A methionine on one helix of a PqqD family protein from Polaribacter sits at the center of the site this nanobody addresses. Around it lie a tyrosine, a glutamine, a leucine and a pair of lysines, a mix of greasy and polar surface. All structures and binding outcomes here are model predictions, and none has been measured in an assay.

The target, possibly one domain of the full protein: MKFFINQHIISSPYSNELMIYDSLLNKYYLIKGNGKEIFTLINEGKSVNEICSSISDLYGNDLIIQKEVMKFIYSMEEKKIIKRE

The starting nanobody: QVQLVESGGGLVQAGGSLTLSCVASGRTFGLFVMGWFRQAPGKEREFVAAIFVRYDSTNYADSVKGRFTISRDDAKNTVYLQMNSLKPEETAVYYCAAEEPDSESSSVLSFDYWGQGTQVTVSS

Backbone model:
């Protein structure tokens, strides 16, 4: 399963974080920590399973890490920052 | 409020196969992840397998990879655990569990909802 970033979403670096601007809703979001890496992998066209594998390779506890990755993806989908292909 | 009911447990010979079912009822539309745990006598409950119901993504304990398969039937709100090549040490009570996306749980063993369990006995 893959997602893509919606066209009305503008991202820019902000310190060690990522600023997201939704140009349709005129809303700003700040993405911190591992969420920045997850967003980058989505933007590179990685699948959900590839994202989970990449993050799990760094931290070693597959279920806990996978739950956190999926909660982040769920949040971004609910905010319409990303959309299913 | 979600209720989980397991079925399909029983007695099976070592090397045999068994399929467990978990039917979810209640406010199931918000479920985020469903999974299976097991607890052998005198041991702590351990993770077996999970499926992230919105993302077609799965996770397995190392001890069961390649032998167990978790799957879901969306129309029936049911999750299955296909267990192949069963070993006597896999004798345990198997529990279904589920979690909502907004859960405050931060542990692999901490899910919001649990079933009553189904006994699986693997004879040598």

Residues are numbered sequentially along each chain, not by an antibody scheme. At the start, the binder's Phe32 in CDR1 and Phe52, Tyr55 and Ser57 in CDR2 surround the target's Met70. From CDR3, Glu99 forms salt bridges with the target's Lys67 and Lys71. Each mutant is built on the current lead and compared with it.

The first mutant combines F32K and Y55L, and the modelled interface deteriorates sharply. The binder's Phe32 had rested on the target's Met70, Lys71 and Tyr74, while Tyr55 reached from Met1 and Phe3 to a hydrogen bond with Glu77. The mutant cannot be placed reliably. Losing both rings, and adding positive charge near the target's lysines, are plausible causes.

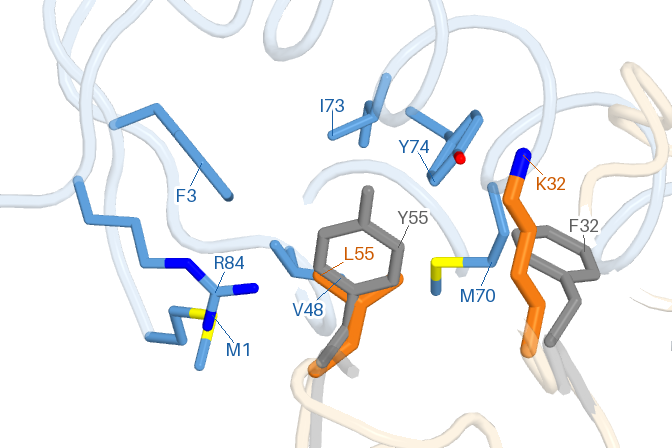
Y55L and F32K laid onto the earlier pose, with old side chains gray, new ones orange and target residues, including Phe3, Met70 and Tyr74, blue. Only one of the repeated predictions is pictured each time, with dashes for its possible hydrogen bonds; only those that persist from model to model count as bonds in the text.

R54G with P101K is expected to enhance affinity. In CDR2, Arg54 had packed against the target's Tyr74 and paired with Glu78, but it also sat near the like-charged Arg84. Glycine keeps only the backbone hydrogen bond to Arg84. In CDR3, Lys101 leans on the target's Tyr74 as proline did. Relief of charge repulsion may outweigh the lost contacts, which include some from the binder's Tyr55, though neither mutation is tested alone. Both enter the current lead.

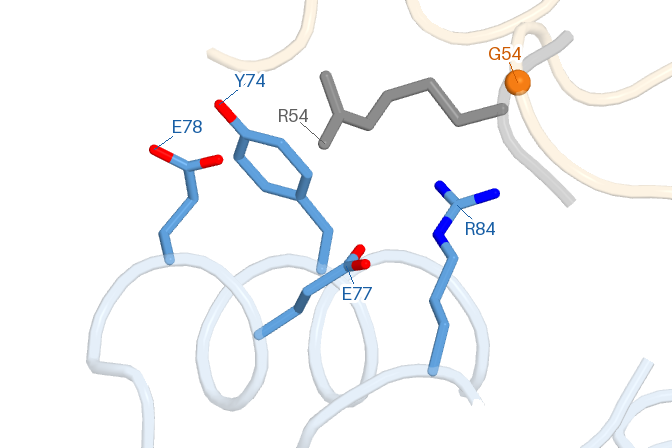
R54G beside the target's Tyr74, Glu78 and Arg84.

Pairing V33L with D56G should reduce affinity, according to the prediction. Leu33 in CDR1 reaches the target's Lys67, which valine did not. However, Gly56 gives up the aspartate's packing and backbone hydrogen bond at the target's Met1, and the binder's Ser57 slips off Met70. Those losses may outweigh the gain.

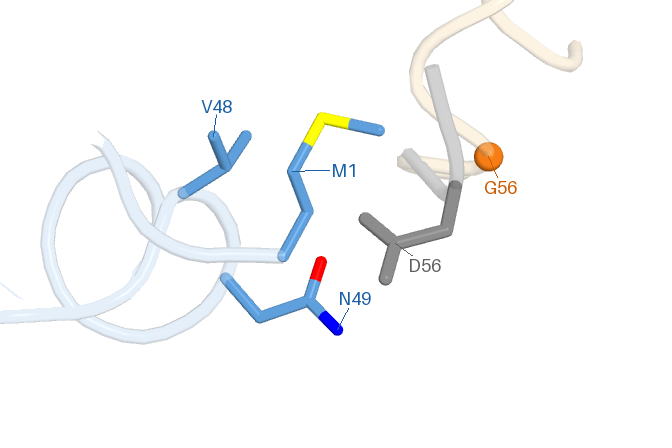
D56G near the target's Met1, Val48 and Asn49.

With S103W and V108M, both in CDR3, the modelled interface deteriorates badly. Trp103 lies against the target's Lys71 and Tyr74, but the serine's backbone hydrogen bond to Lys71 is gone. Val108 had touched the target's Leu63 and Ile64, and methionine retains only Ile64. The extra bulk may unseat the loop.

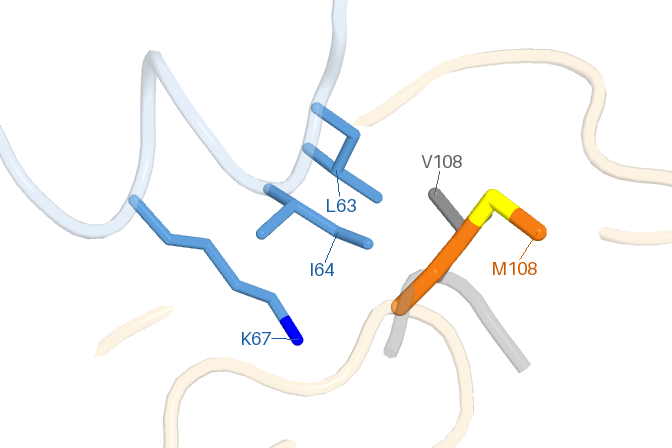
V108M with the target's Leu63, Ile64 and Lys67.

A large drop in predicted affinity follows Y55R, S57N, S107V and F111W. No dependable pose emerges. The binder's Ser107 and Phe111 had only grazed the target's Lys67, whereas Ser57 had bonded to Gln66 and Tyr55 had covered Met1, Phe3 and Met70. Arginine seems ill suited to that greasy patch near the target's Arg84, but the blame cannot be divided.

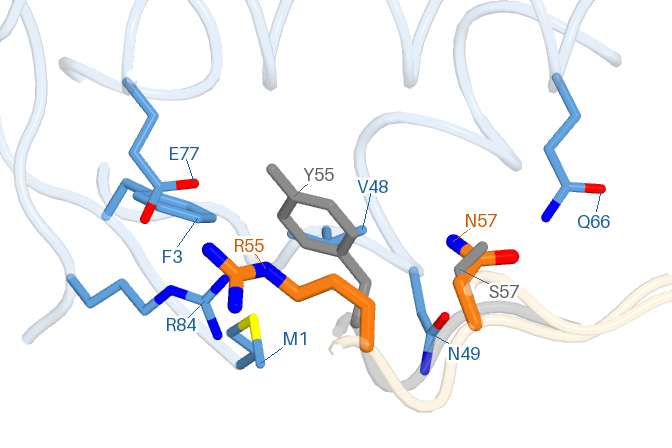
Y55R and S57N laid onto the earlier pose, near the target's Phe3, Gln66, Glu77 and Arg84.

F32W and F52Y keep both positions aromatic, yet the modelled interface deteriorates greatly. The binder's phenylalanines had flanked the target's Met70, with Phe52 also lying along Gln66 and Lys67. The mutant's placement is uncertain, so one can only infer that a larger ring or an added hydroxyl fits poorly here.

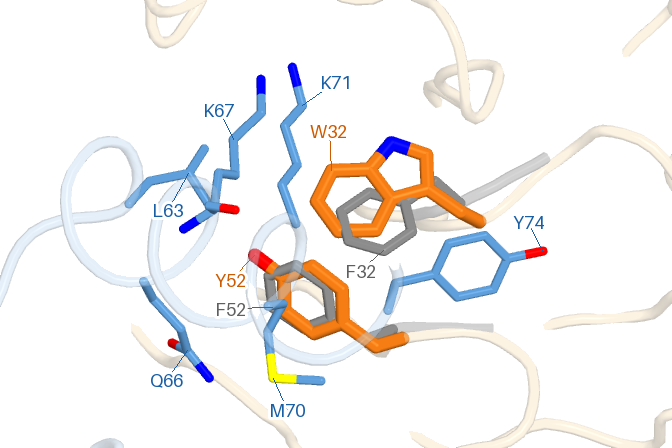
F52Y and F32W around the target's Gln66, Lys67, Met70 and Tyr74.

Next come N59S and K101L, which are expected to reduce affinity substantially. In CDR2, Ser59 preserves the hydrogen bond to the target's Gln66 but loses the asparagine's packing on Leu63 and Gln66. Leu101 still meets the target's Tyr74. The lost packing may matter, though the contacts hardly explain so large a decline.

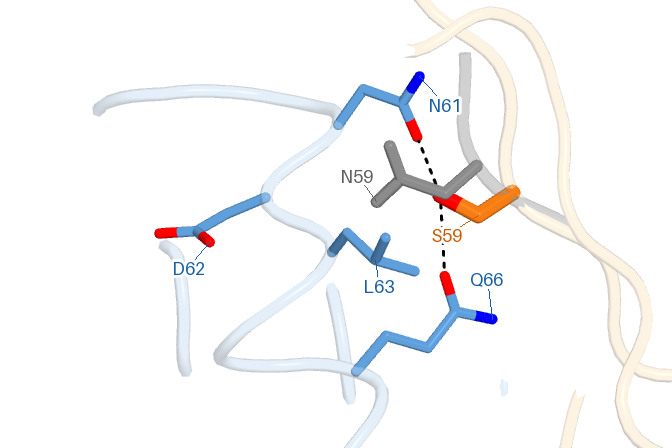
N59S beside the target's Asn61, Leu63 and Gln66.

Under F32M, E99R, K101Y and S106D, the modelled interface deteriorates steeply, leaving no trustworthy pose. Charge reversal is a natural suspect, since the binder's Glu99 had paired with the target's Lys67 and Lys71, which would repel arginine. But the mutant also loses the Phe32 ring and alters side chains next to the target's Tyr74 and Ile64.

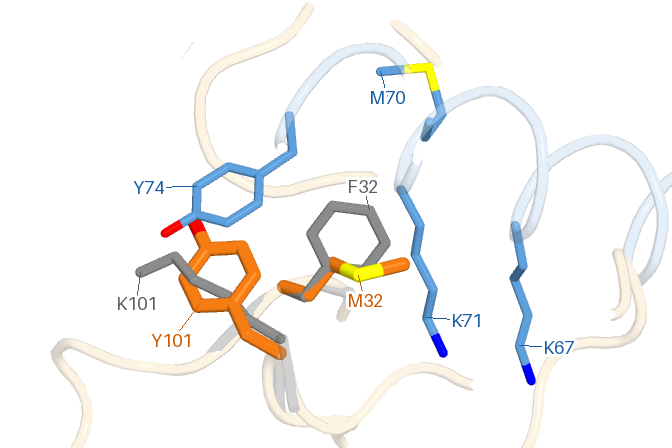
K101Y and F32M laid onto the earlier pose, with the target's Met70, Lys71 and Tyr74.

Predicted affinity falls a long way with F52L and D56N. Leucine replaces the flat ring that lay across the target's Gln66, Lys67 and Met70, and asparagine removes the charge beside its Met1. The complex no longer settles into a convincing arrangement. The binder may need phenylalanine's particular shape at position 52, although that mutation is not isolated.

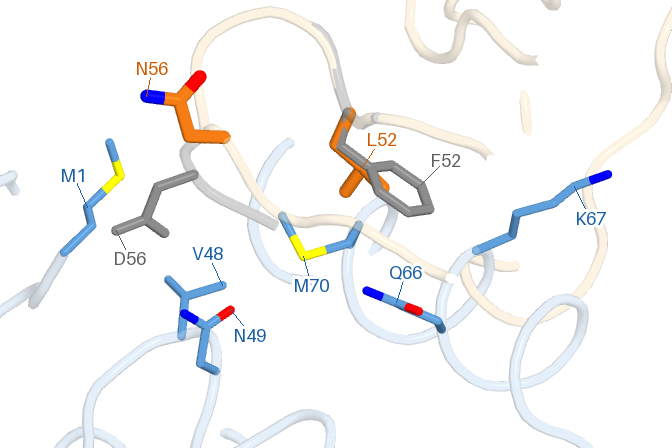
F52L and D56N laid onto the earlier pose, near the target's Met1, Gln66, Lys67 and Met70.

K101Y together with V108M is expected to reduce affinity. Tyr101 packs against the target's Lys71 as well as Tyr74, and the backbone at binder positions 102 and 105 gains hydrogen bonds to Lys71. Meanwhile Met108 leaves the target's Leu63 and Ile64 and merely brushes Lys67. Both methionine mutants lose Leu63, suggesting that compact valine suits this spot better.

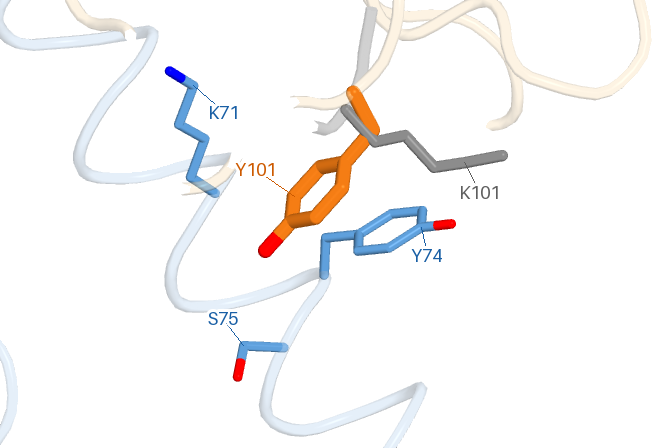
K101Y against the target's Lys71, Tyr74 and Ser75.

When CDR2 takes G54R, Y55F, D56G and S57L at once, the modelled interface deteriorates markedly. Arg54 pairs with the target's Glu77 but again crowds Arg84. Phe55 keeps its hydrophobic contacts while losing the hydrogen bond to Glu77, and Gly56 lets go of the target's Met1. Leu57 touches the target's Cys52 and Met70, but neither it nor the binder's Thr58 now bonds to Gln66. New contacts elsewhere apparently cannot compensate.

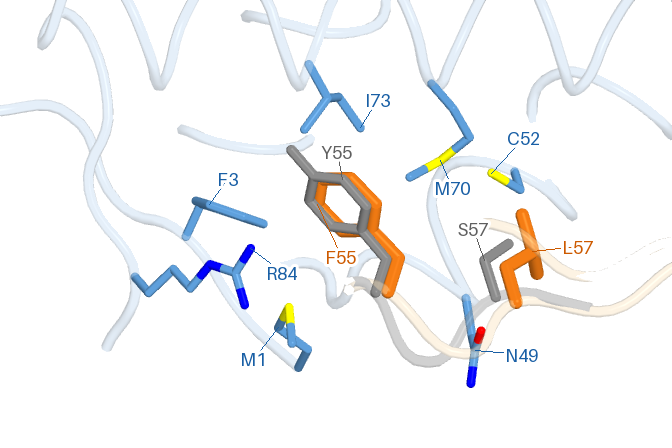
Y55F and S57L among the target's Met1, Phe3, Cys52 and Met70.

The pair G54S and S57G is expected to reduce affinity severely, and the pose becomes unreliable. The binder's Gly54 had bonded to the target's Arg84 through its backbone, and Ser57 had engaged Gln66 and Met70. Glycine at 57 leaves no side chain for either partner and may loosen the loop.

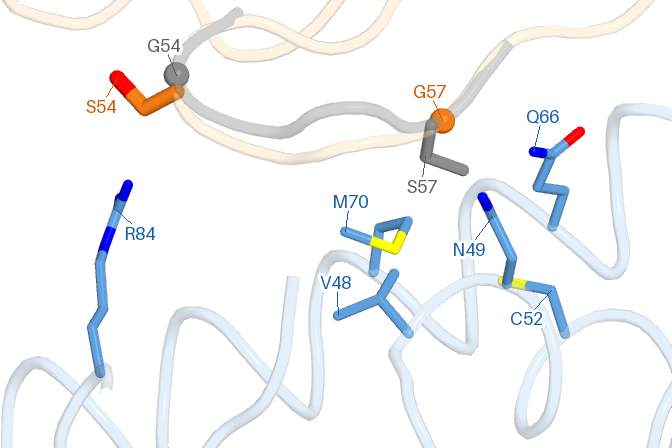
S57G and G54S near the target's Gln66, Met70 and Arg84.

F32T with F111L also makes the modelled interface deteriorate heavily, with no clear docking position. The binder's Phe111 had only skimmed the target's Lys67, while Phe32 spanned Met70, Lys71 and Tyr74. A small, polar threonine probably cannot cover that surface, though Phe111 might also help support CDR3.

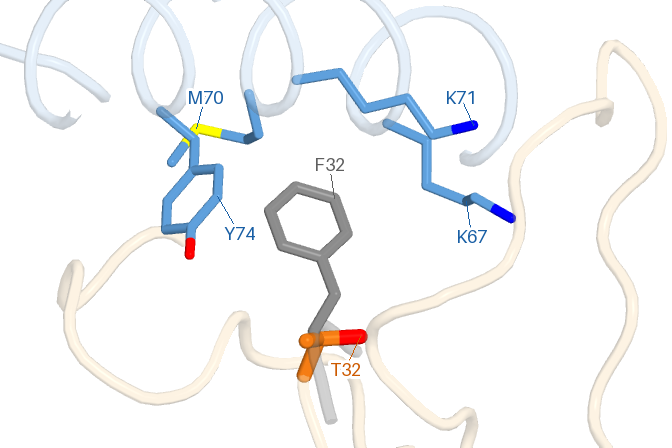
F32T facing the target's Met70, Lys71 and Tyr74.

Introducing G54P and D56G lowers predicted affinity. Pro54 packs on the target's Tyr74 but, lacking a backbone NH and glycine's flexibility, loses the hydrogen bond to Arg84. Gly56 releases the target's Met1. Despite gains at Ile73 and Glu78, the binder's Tyr55 and Ser57 both come away from Met70, which may be the greater cost.

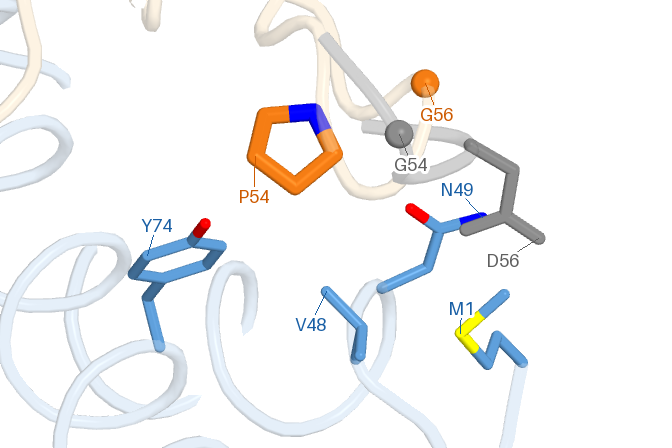
G54P and D56G with the target's Met1, Val48 and Tyr74.

The modelled interface deteriorates with Y55V and T58L. Leu58 maintains the backbone hydrogen bond to the target's Gln66. Val55, however, reaches only the target's Met1, abandoning Phe3, Met70 and Glu77, and the binder's Ser57 also loses Met70. Valine appears too short to do the tyrosine's job.

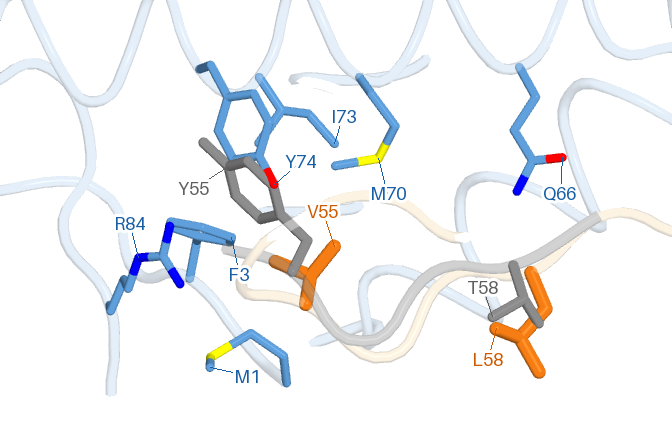
Y55V and T58L near the target's Met1, Phe3, Gln66 and Met70.

For G30S, V33L, S105T and L109K, the modelled interface improves. Leu33 again packs on the target's Lys67, this time with the binder's Asp56 retained. Thr105 only grazes the target's Lys67 and Lys71, as serine did, and binder positions 30 and 109 have no lasting contact before or after. Leucine against the lysine's hydrocarbon stem is the visible gain, but the others could act indirectly. All four join the current lead.

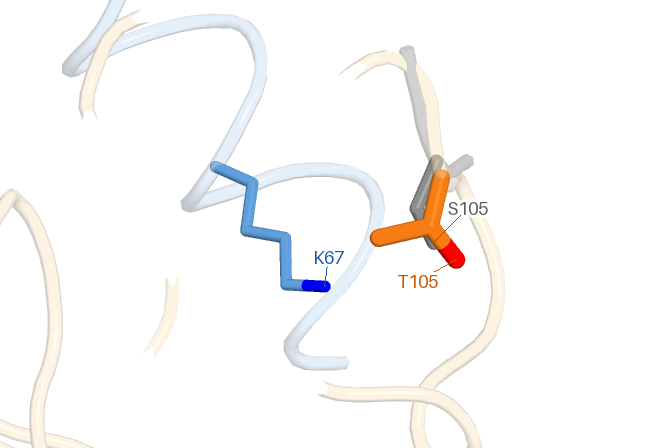
S105T next to the target's Lys67.

D56G combined with S57V is expected to enhance affinity. Gly56 drops its contacts with the target's Met1, as does the binder's Tyr55. Val57 trades the serine's hydrogen bond to the target's Gln66 for packing against Val48 and Gln66, while holding Met70. Earlier D56G mutants fared worse with serine or leucine at 57, so valine's fit may be what helps, although the background differs too. Both mutations are kept.

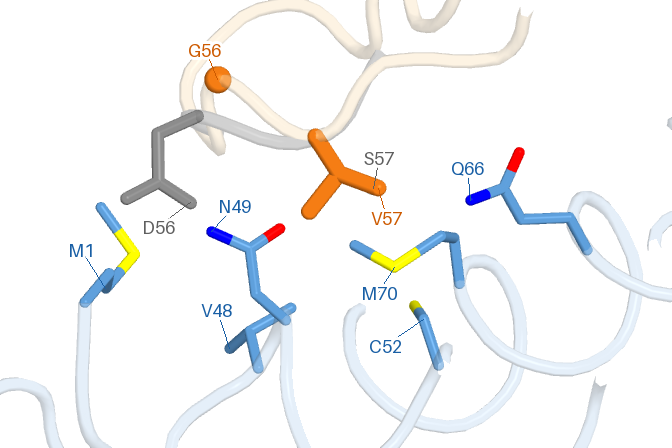
S57V and D56G among the target's Met1, Val48, Gln66 and Met70.

That mutant is the best overall, carrying G30S, V33L, R54G, D56G, S57V, P101K, S105T and L109K. Its modelled interface is much improved over the start, though predicted with only moderate confidence.

The final nanobody: QVQLVESGGGLVQAGGSLTLSCVASGRTFSLFLMGWFRQAPGKEREFVAAIFVGYGVTNYADSVKGRFTISRDDAKNTVYLQMNSLKPEETAVYYCAAEEKDSETSSVKSFDYWGQGTQVTVSS

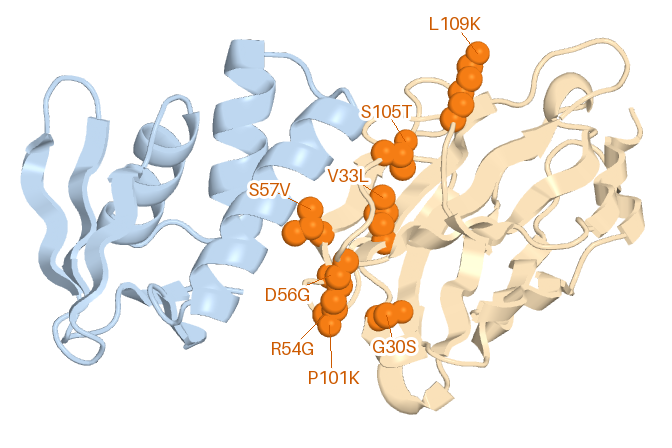
The final complex, with the target pale blue, the binder pale orange and side chains that differ from the start as orange spheres.

The predictions favor a binder that encloses the target's Met70, using phenylalanine at 32 and 52, valine at 57, and tyrosine at 55, whose hydroxyl reaches Glu77. They favor an acidic Glu99 facing the target's Lys67 and Lys71, with Leu33 along Lys67. The binder's Thr58 backbone and Asn59 hold Gln66, compact Val108 covers Leu63 and Ile64, and Gly54 bonds to Arg84 without bringing a charge. Because mutations always came in groups, each preference is an inference. The predictions discourage resizing the central aromatics, adding bulk at 103 and 108, and aiming positive charge at the target's lysines or Arg84.